# Nanobody variants against a DUF2203 family protein

The target was a DUF2203 family protein from Acidobacteriota.

Target sequence: MPQRNPNQQKPRIFTLEEARQLVPWLMEASREAEARVFEIQQKAKDTRGAQTRSQRIIQYWAETVTKLGAEPKQPFTVDFDSGKDYFCWEYPEEDIYFRHDYHLGYAGRYRIEDSE

Starting nanobody, numbered sequentially rather than by an antibody scheme: QVQLQESGGGLVQPGGSLRLSCAASGSIGRIYNMGWYRQTPGNQRELVATILSTGYRDYADSLKGRFTISRENAENTVYLQMNSLKPEDTAIYYCKYGILRAGGIPETYWGQGTQVTVSS

Here is the predicted structure of the unmutated complex.
């Protein structure tokens, strides 16, 4: 059964090529989020405030990923539903190199073979 | 190229505490994240905690408040402080490092695991 609210973006099924086409955008969005979080953590005199502001940055990143139809996981990991498993990307990986079964999660990642 | 060594596991009574550590050695490139996962037989390896190179920490919701991830920057070492341990926390605990090589080539390294057993 679907896990999403009907008012949210519908889940998208990706081919590997479609997911790979999003990587440049995801690289830039994740780079920007990482840089903002780094700056907050480095300059903060208030640890609680720094965590809260960092969480807002991460939440915005996750919402943006969701609008593309992909599934944000712990920052900065993104899963793309292939219809039979997930293509898996983690910043700062420069391409989609990995996939995993639906129920195995990130820890079950294995490399996509060249012929795929 | 990179070896990860977990330590600090063992047998502990319910309510007890353990501190796991994971040291990286070898040809260490740029570390972009570190984390801890755990696994019981027949089940998937599940996230416990991650810490980003920025210092931001994230935890599995069910474990917040009992477990704390931290790092020692100078030693390429990540720690997991586990308090108020319960029998349900019994598992093999694995550390994970995400490493970026020159040319943007990503590598993921897993430790061999350390057993944590919570039992009277």
């Amino acid at each position: 059964m679907p896990q999403r609210n009907p008012n949210q973006q519908k889940p998208r099924i990706f081919t590997l090529e479609e997911a790979r086409q999003l990587v440049p955008w995801l690289m830039e969005a994740s780079r920007e989020a990482e840089a903002r979080v780094f700056e907050i953590q480095q300059k903060a005199k208030d640890t609680r405030g720094a965590q809260t502001r960092s969480q807002r940055i991460i939440q915005y990143w996750a919402e943006t990923v969701t609008k593309l139809g992909a599934e944000p996981k712990q920052p900065f990991t993104v899963d793309f539903d292939s219809g039979k498993d997930y293509f898996c990307w983690e910043y700062p990986e420069e391409d989609i190199y990995f996939r995993h079964d639906y129920h195995l999660g990130y820890a079950g990642r294995y490399r996509i073979e060249d012929s795929e | 190229q990179v070896q990860l060594q977990e330590s600090g596991g063992g047998l502990v009574q319910p309510g007890g505490s353990l501190r796991l550590s994971c040291a990286a050695s070898g040809s260490i490139g740029r570390i972009y994240n570190m984390g801890w996962y755990r696994q019981t037989p027949g089940n998937q390896r599940e996230l416990v905690a991650t810490i980003l190179s920025t210092g931001y920490r994230d935890y599995a919701d069910s474990l917040k408040g009992r477990f704390t991830i931290s790092r020692e920057n100078a030693e390429n070492t990540v720690y997991l402080q586990m308090n108020s341990l319960k029998p349900e926390d019994t598992a093999i605990y694995y550390c994970k490092y995400g490493i970026l090589r020159a040319g943007g080539i990503p590598e993921t390294y897993w430790g061999q695991g350390t057993q944590v057993t919570v039992s009277s």

All structures and all effects on binding described here were computed, not measured.

## 1. K96F

In the binder's CDR3, Lys96 formed a salt bridge with target Glu90 and both hydrogen-bonded to and lay against target Tyr106. What followed from K96F was a predicted impairment of binding. The mutant could not be placed reliably, probably because phenylalanine offers neither the charge nor the hydrogen-bond donor.

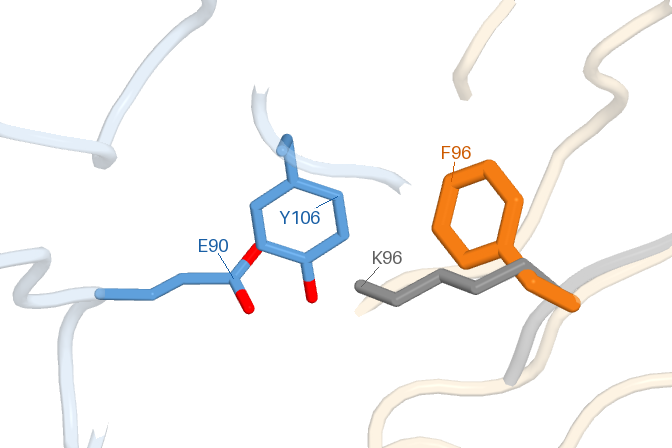
K96F overlaid on the parent pose, with the old side chain gray, the new one orange, and target Glu90 and Tyr106 blue. Only one of the repeated predictions is pictured each time, with dashes for its possible hydrogen bonds; some don't hold up in repeat predictions, and the text doesn't count them.

## 2. R30D

Arg30 in CDR1 was salt-bridged to target Glu34. With R30D, the complex was expected to be less stable. No dependable binding mode emerged, and the swap may have replaced attraction to Glu34 with repulsion.

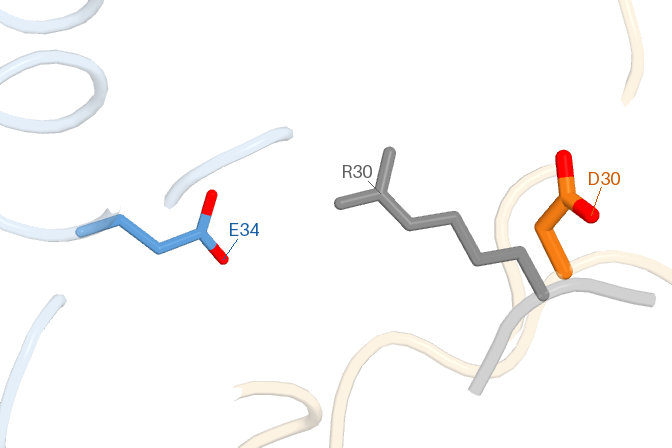
R30D beside target Glu34.

## 3. S53Y

Ser53 in CDR2 only grazed target Glu34. Predicted affinity for S53Y was essentially unaltered. The ring rested against target Glu34 and Phe38, but this added contact brought no evident benefit, and serine was retained.

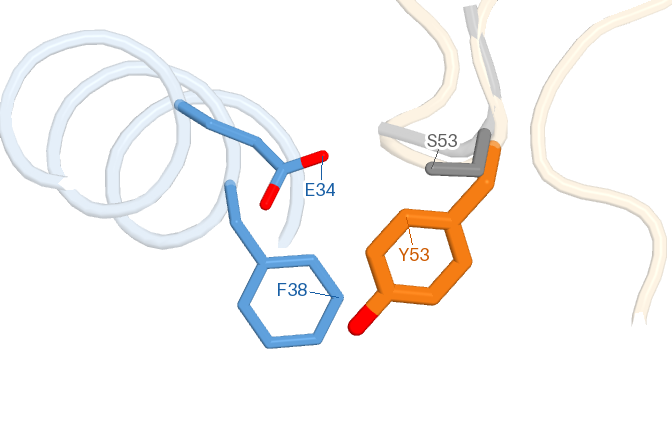
S53Y with target Glu34 and Phe38.

## 4. T108F

Thr108 in CDR3 made marginal contact with target Tyr106 and Arg109. The modelled effect of T108F on binding was detrimental. The mutant's position was uncertain; a large nonpolar ring may have suited these partly charged surroundings poorly.

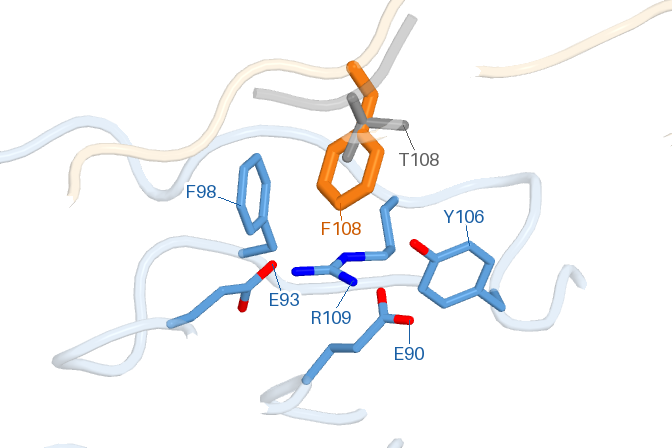
T108F among target Glu90, Phe98, Tyr106 and Arg109.

## 5. T108H

T108H replaced the same lightly engaged threonine. It was predicted to be an improvement, and the mutant became the parent sequence. Histidine nestled against target Phe98, Tyr106 and Arg109 and hydrogen-bonded to Arg109, suggesting that a compact polar ring fitted here. Binder Tyr32 and Asn33 gained hydrogen bonds to target Glu93 and Tyr106, respectively, although binder Lys96 lost its salt bridge.

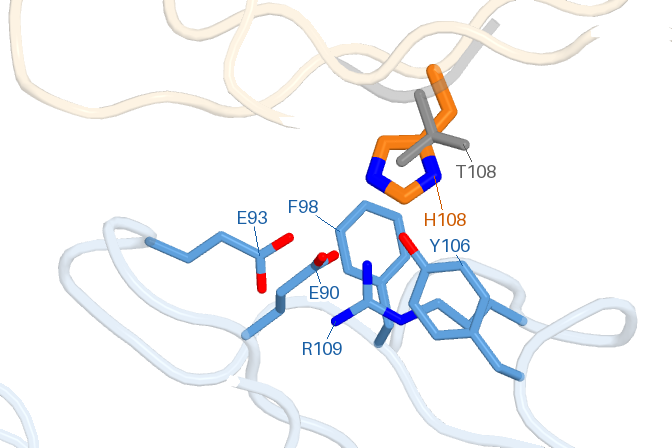
T108H among target Glu90, Phe98, Tyr106 and Arg109.

## 6. D58Y

Asp58 in CDR2 scarcely reached target Gln74 and Pro75. The binder was changed by D58Y, and a computed enhancement of binding followed. Tyrosine lay against both residues, probably covering surface that the short carboxylate could not. Binder Asn33 lost its bond to target Tyr106, but the swap was carried forward.

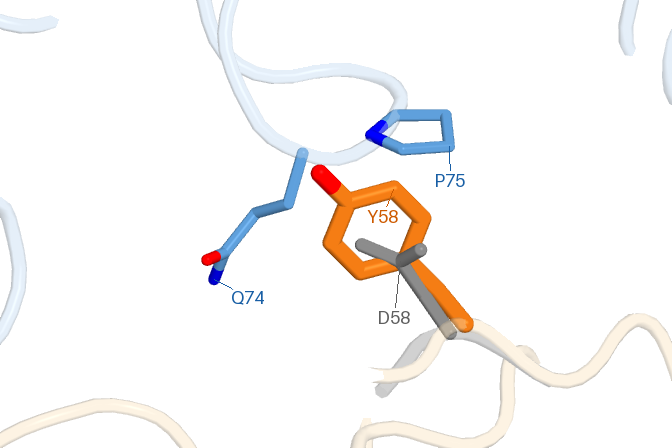
D58Y with target Gln74 and Pro75.

## 7. R30G

In the current parent, binder Arg30 merely brushed target Pro92. With R30G, the complex was predicted to be less stable. Glycine held no lasting contact, and binder Arg45 and Tyr56 lost contact with target Ala107 and Gln55, respectively, although binder Asn33 regained its bond to target Tyr106. Arginine's slight contact hardly explained the result; glycine may have loosened CDR1.

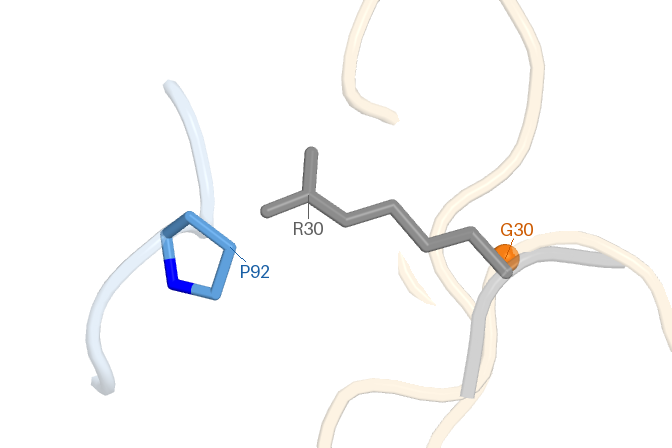
R30G near target Pro92.

## 8. P106V

Pro106 in CDR3 sat against target Glu93, Tyr97 and Phe98, with a backbone hydrogen bond to target Arg111. Predicted affinity for P106V was improved, and the swap was kept. Valine instead contacted target Glu90, while its backbone bonded to target Glu93 and Arg109. Among other shifts, binder Tyr32 exchanged its bond to target Glu93 for bonds to target Glu34 and the Tyr91 backbone. Removing proline frees a backbone NH, which plausibly helped the loop reseat.

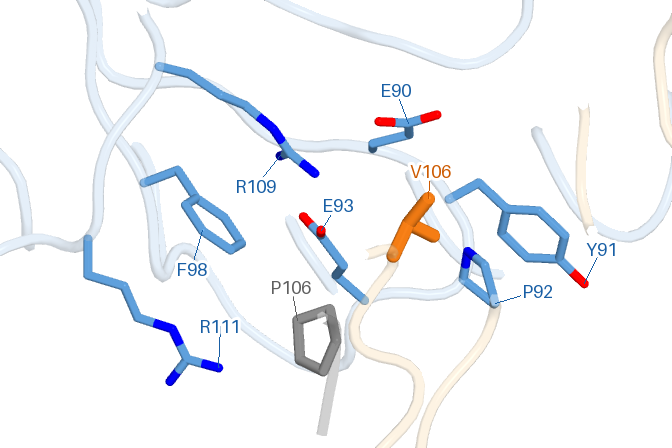
P106V with target Glu90, Glu93, Phe98, Arg109 and Arg111.

## 9. Y58V

Binder Tyr58 rested on target Gln74 and Pro75. The computed effect of Y58V on binding was detrimental. Valine only skimmed Pro75, and hydrogen bonds elsewhere, including those to target Glu34, disappeared. Like the original aspartate, it was probably too short to cover this patch.

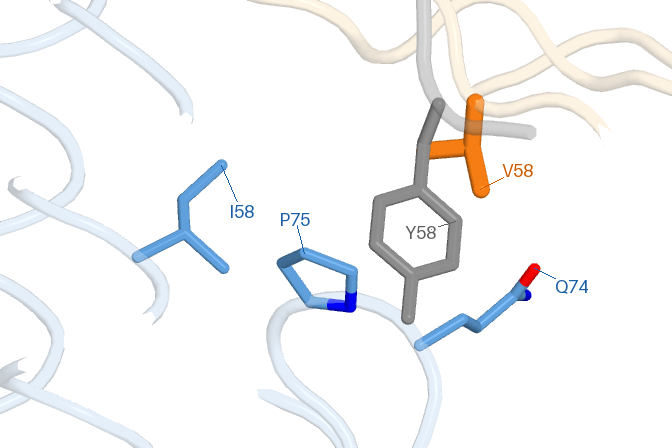
Y58V with target Ile58, Gln74 and Pro75.

## 10. R57A

Arg57 in CDR2 hydrogen-bonded through its backbone to target Gln51. R57A was predicted to be a wash and was not adopted. Alanine preserved that bond, which likely explained the tolerance, although several binder contacts with target Glu34 were lost.

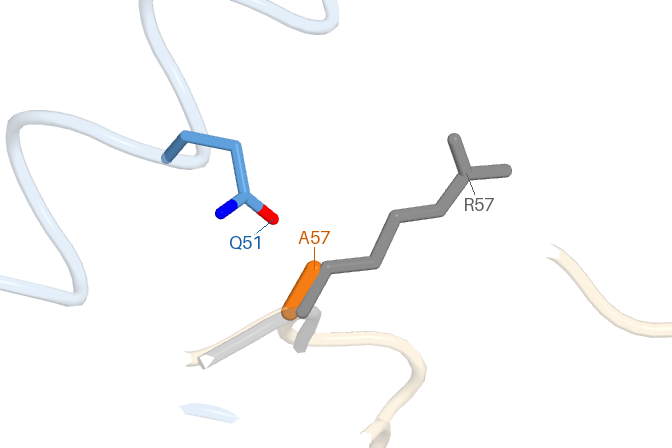
R57A beside target Gln51.

## 11. L52Y

Leu52 in CDR2 leaned on target Pro75. Changing the binder by L52Y led to a predicted impairment of binding. Tyrosine kept that contact and added a hydrogen bond to the Pro75 backbone, while binder Leu47 reached target Gln74. However, binder Tyr32 and Ser53 lost bonds to target Glu34, and binder Thr54 left target Val37. Accommodating the larger ring may have cost more than it returned.

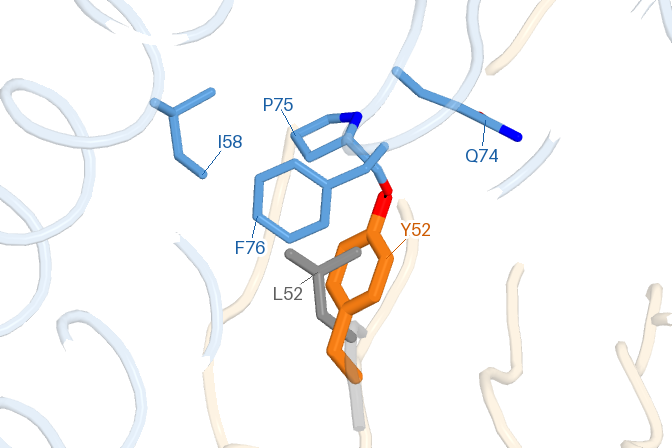
L52Y with target Ile58, Gln74, Pro75 and Phe76.

## 12. Y56D

Tyr56 in CDR2 lay across the target's helical surface, touching Val37, Gln41, Gln51, Ser54, Gln55 and Ile58. With Y56D, the complex was expected to be far less stable. Aspartate found no persistent partner, and the nanobody adopted a different pose. The aromatic ring probably served as an anchor that a small charged group could not replace.

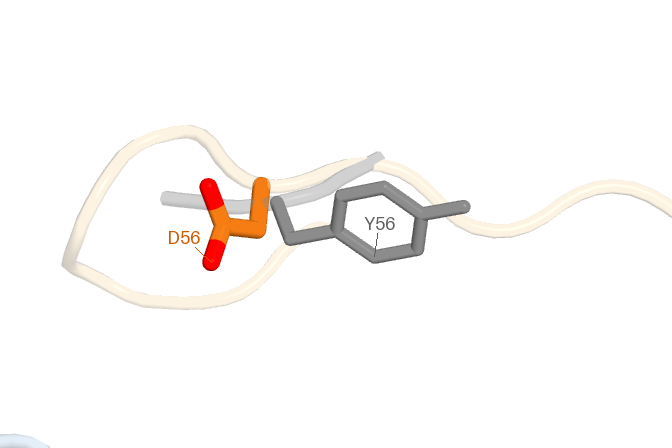
Y56D, with the parent binder superimposed on the mutant's pose.

## 13. Y32N

Tyr32 in CDR1 touched target Pro92 and hydrogen-bonded to target Glu34 and the Tyr91 backbone. Modelled affinity for Y32N was improved, making this mutant the parent sequence. Asparagine kept only the Tyr91 bond; binder Val106 gained contact with target Glu93, and binder Ser53 lost its bond to target Glu34. The contacts did not clearly explain the gain, though a smaller residue may have let CDR3 settle.

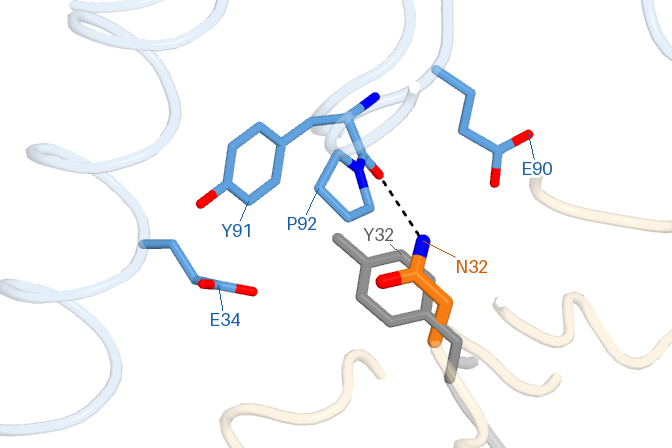
Y32N with target Glu34, Glu90, Tyr91 and Pro92.

## 14. H108Q

Binder His108 now hydrogen-bonded to target Glu90, Tyr106 and Arg109 and pressed against the latter two. The predicted effect of H108Q on binding was strongly detrimental. The nanobody sat differently, with glutamine bonding to target Gln41 instead. Polarity without the ring's shape was apparently insufficient.

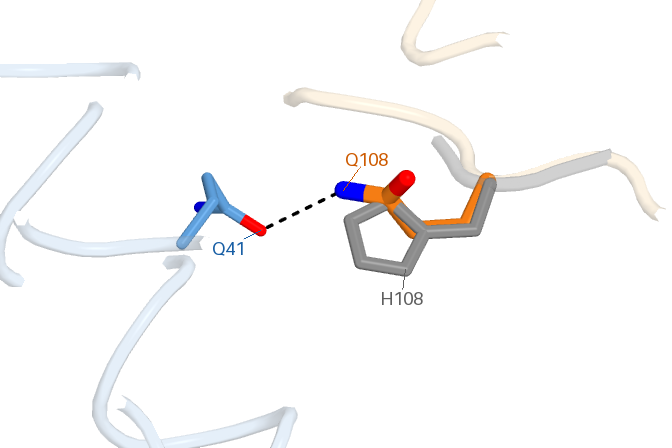
H108Q near target Gln41, with the parent binder superimposed on the mutant's pose.

## 15. H108W

H108W put tryptophan in place of the histidine linking target Glu90, Tyr106 and Arg109. It was predicted to be a major setback. No trustworthy arrangement of the complex was obtained. Indole is bulkier than imidazole and lacks its acceptor nitrogen, so it probably could not reproduce that network.

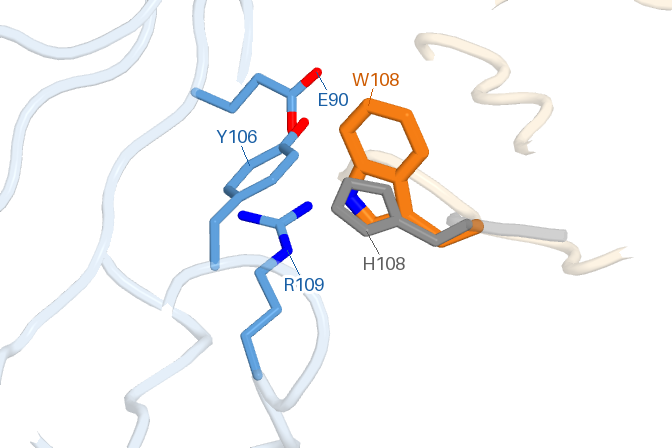
H108W overlaid on the parent pose, with target Glu90, Tyr106 and Arg109.

## 16. I105V

Ile105 in CDR3 contacted target Tyr97 and Phe98. The binder was changed by I105V, with no net effect on predicted binding. Valine kept both contacts and reached target Arg111, which also formed a salt bridge with binder Glu107. Either branched aliphatic residue seemed adequate, and isoleucine was retained.

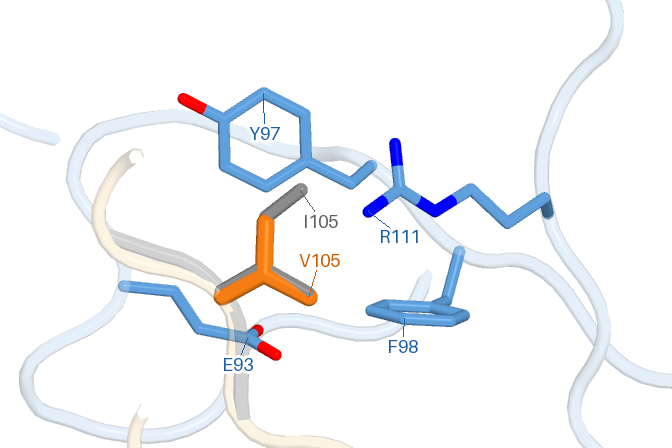
I105V with target Glu93, Tyr97, Phe98 and Arg111.

## Final design and target preferences

The best design combined Y32N, D58Y, P106V and T108H. It was predicted to bind far better than the starting nanobody, and its interface was modelled with confidence.

Final sequence: QVQLQESGGGLVQPGGSLRLSCAASGSIGRINNMGWYRQTPGNQRELVATILSTGYRYYADSLKGRFTISRENAENTVYLQMNSLKPEDTAIYYCKYGILRAGGIVEHYWGQGTQVTVSS

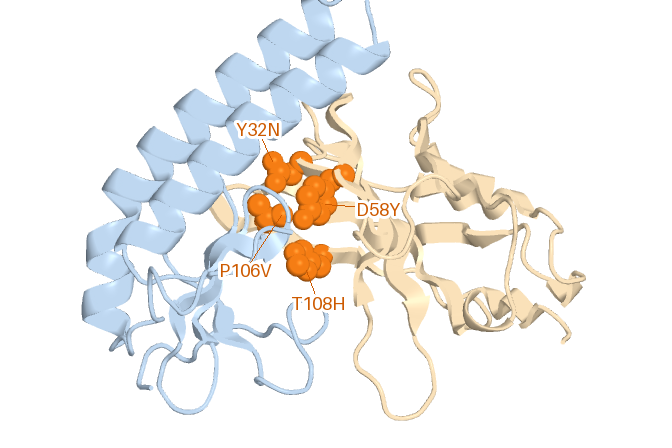
The final complex, with the target pale blue, the binder pale orange and the side chains that differ from the start as orange spheres.

The predictions favored a polar network around target Glu90, Tyr106 and Arg109, supplied by binder Asn33, a positive Lys96 and His108, whose small polar ring outperformed every alternative tried. They also preferred valine over proline at binder position 106 and asparagine over tyrosine at 32, while accepting isoleucine or valine at 105.

In CDR2, they favored broad aromatic side chains at 56, against the target's helical surface, and at 58, against target Gln74 and Pro75. They disfavored short replacements at either site, tyrosine in place of binder Leu52, phenylalanine in place of binder Lys96, and aspartate or glycine in place of binder Arg30. Extra contacts alone, as with S53Y and I105V, did not ensure better predicted binding.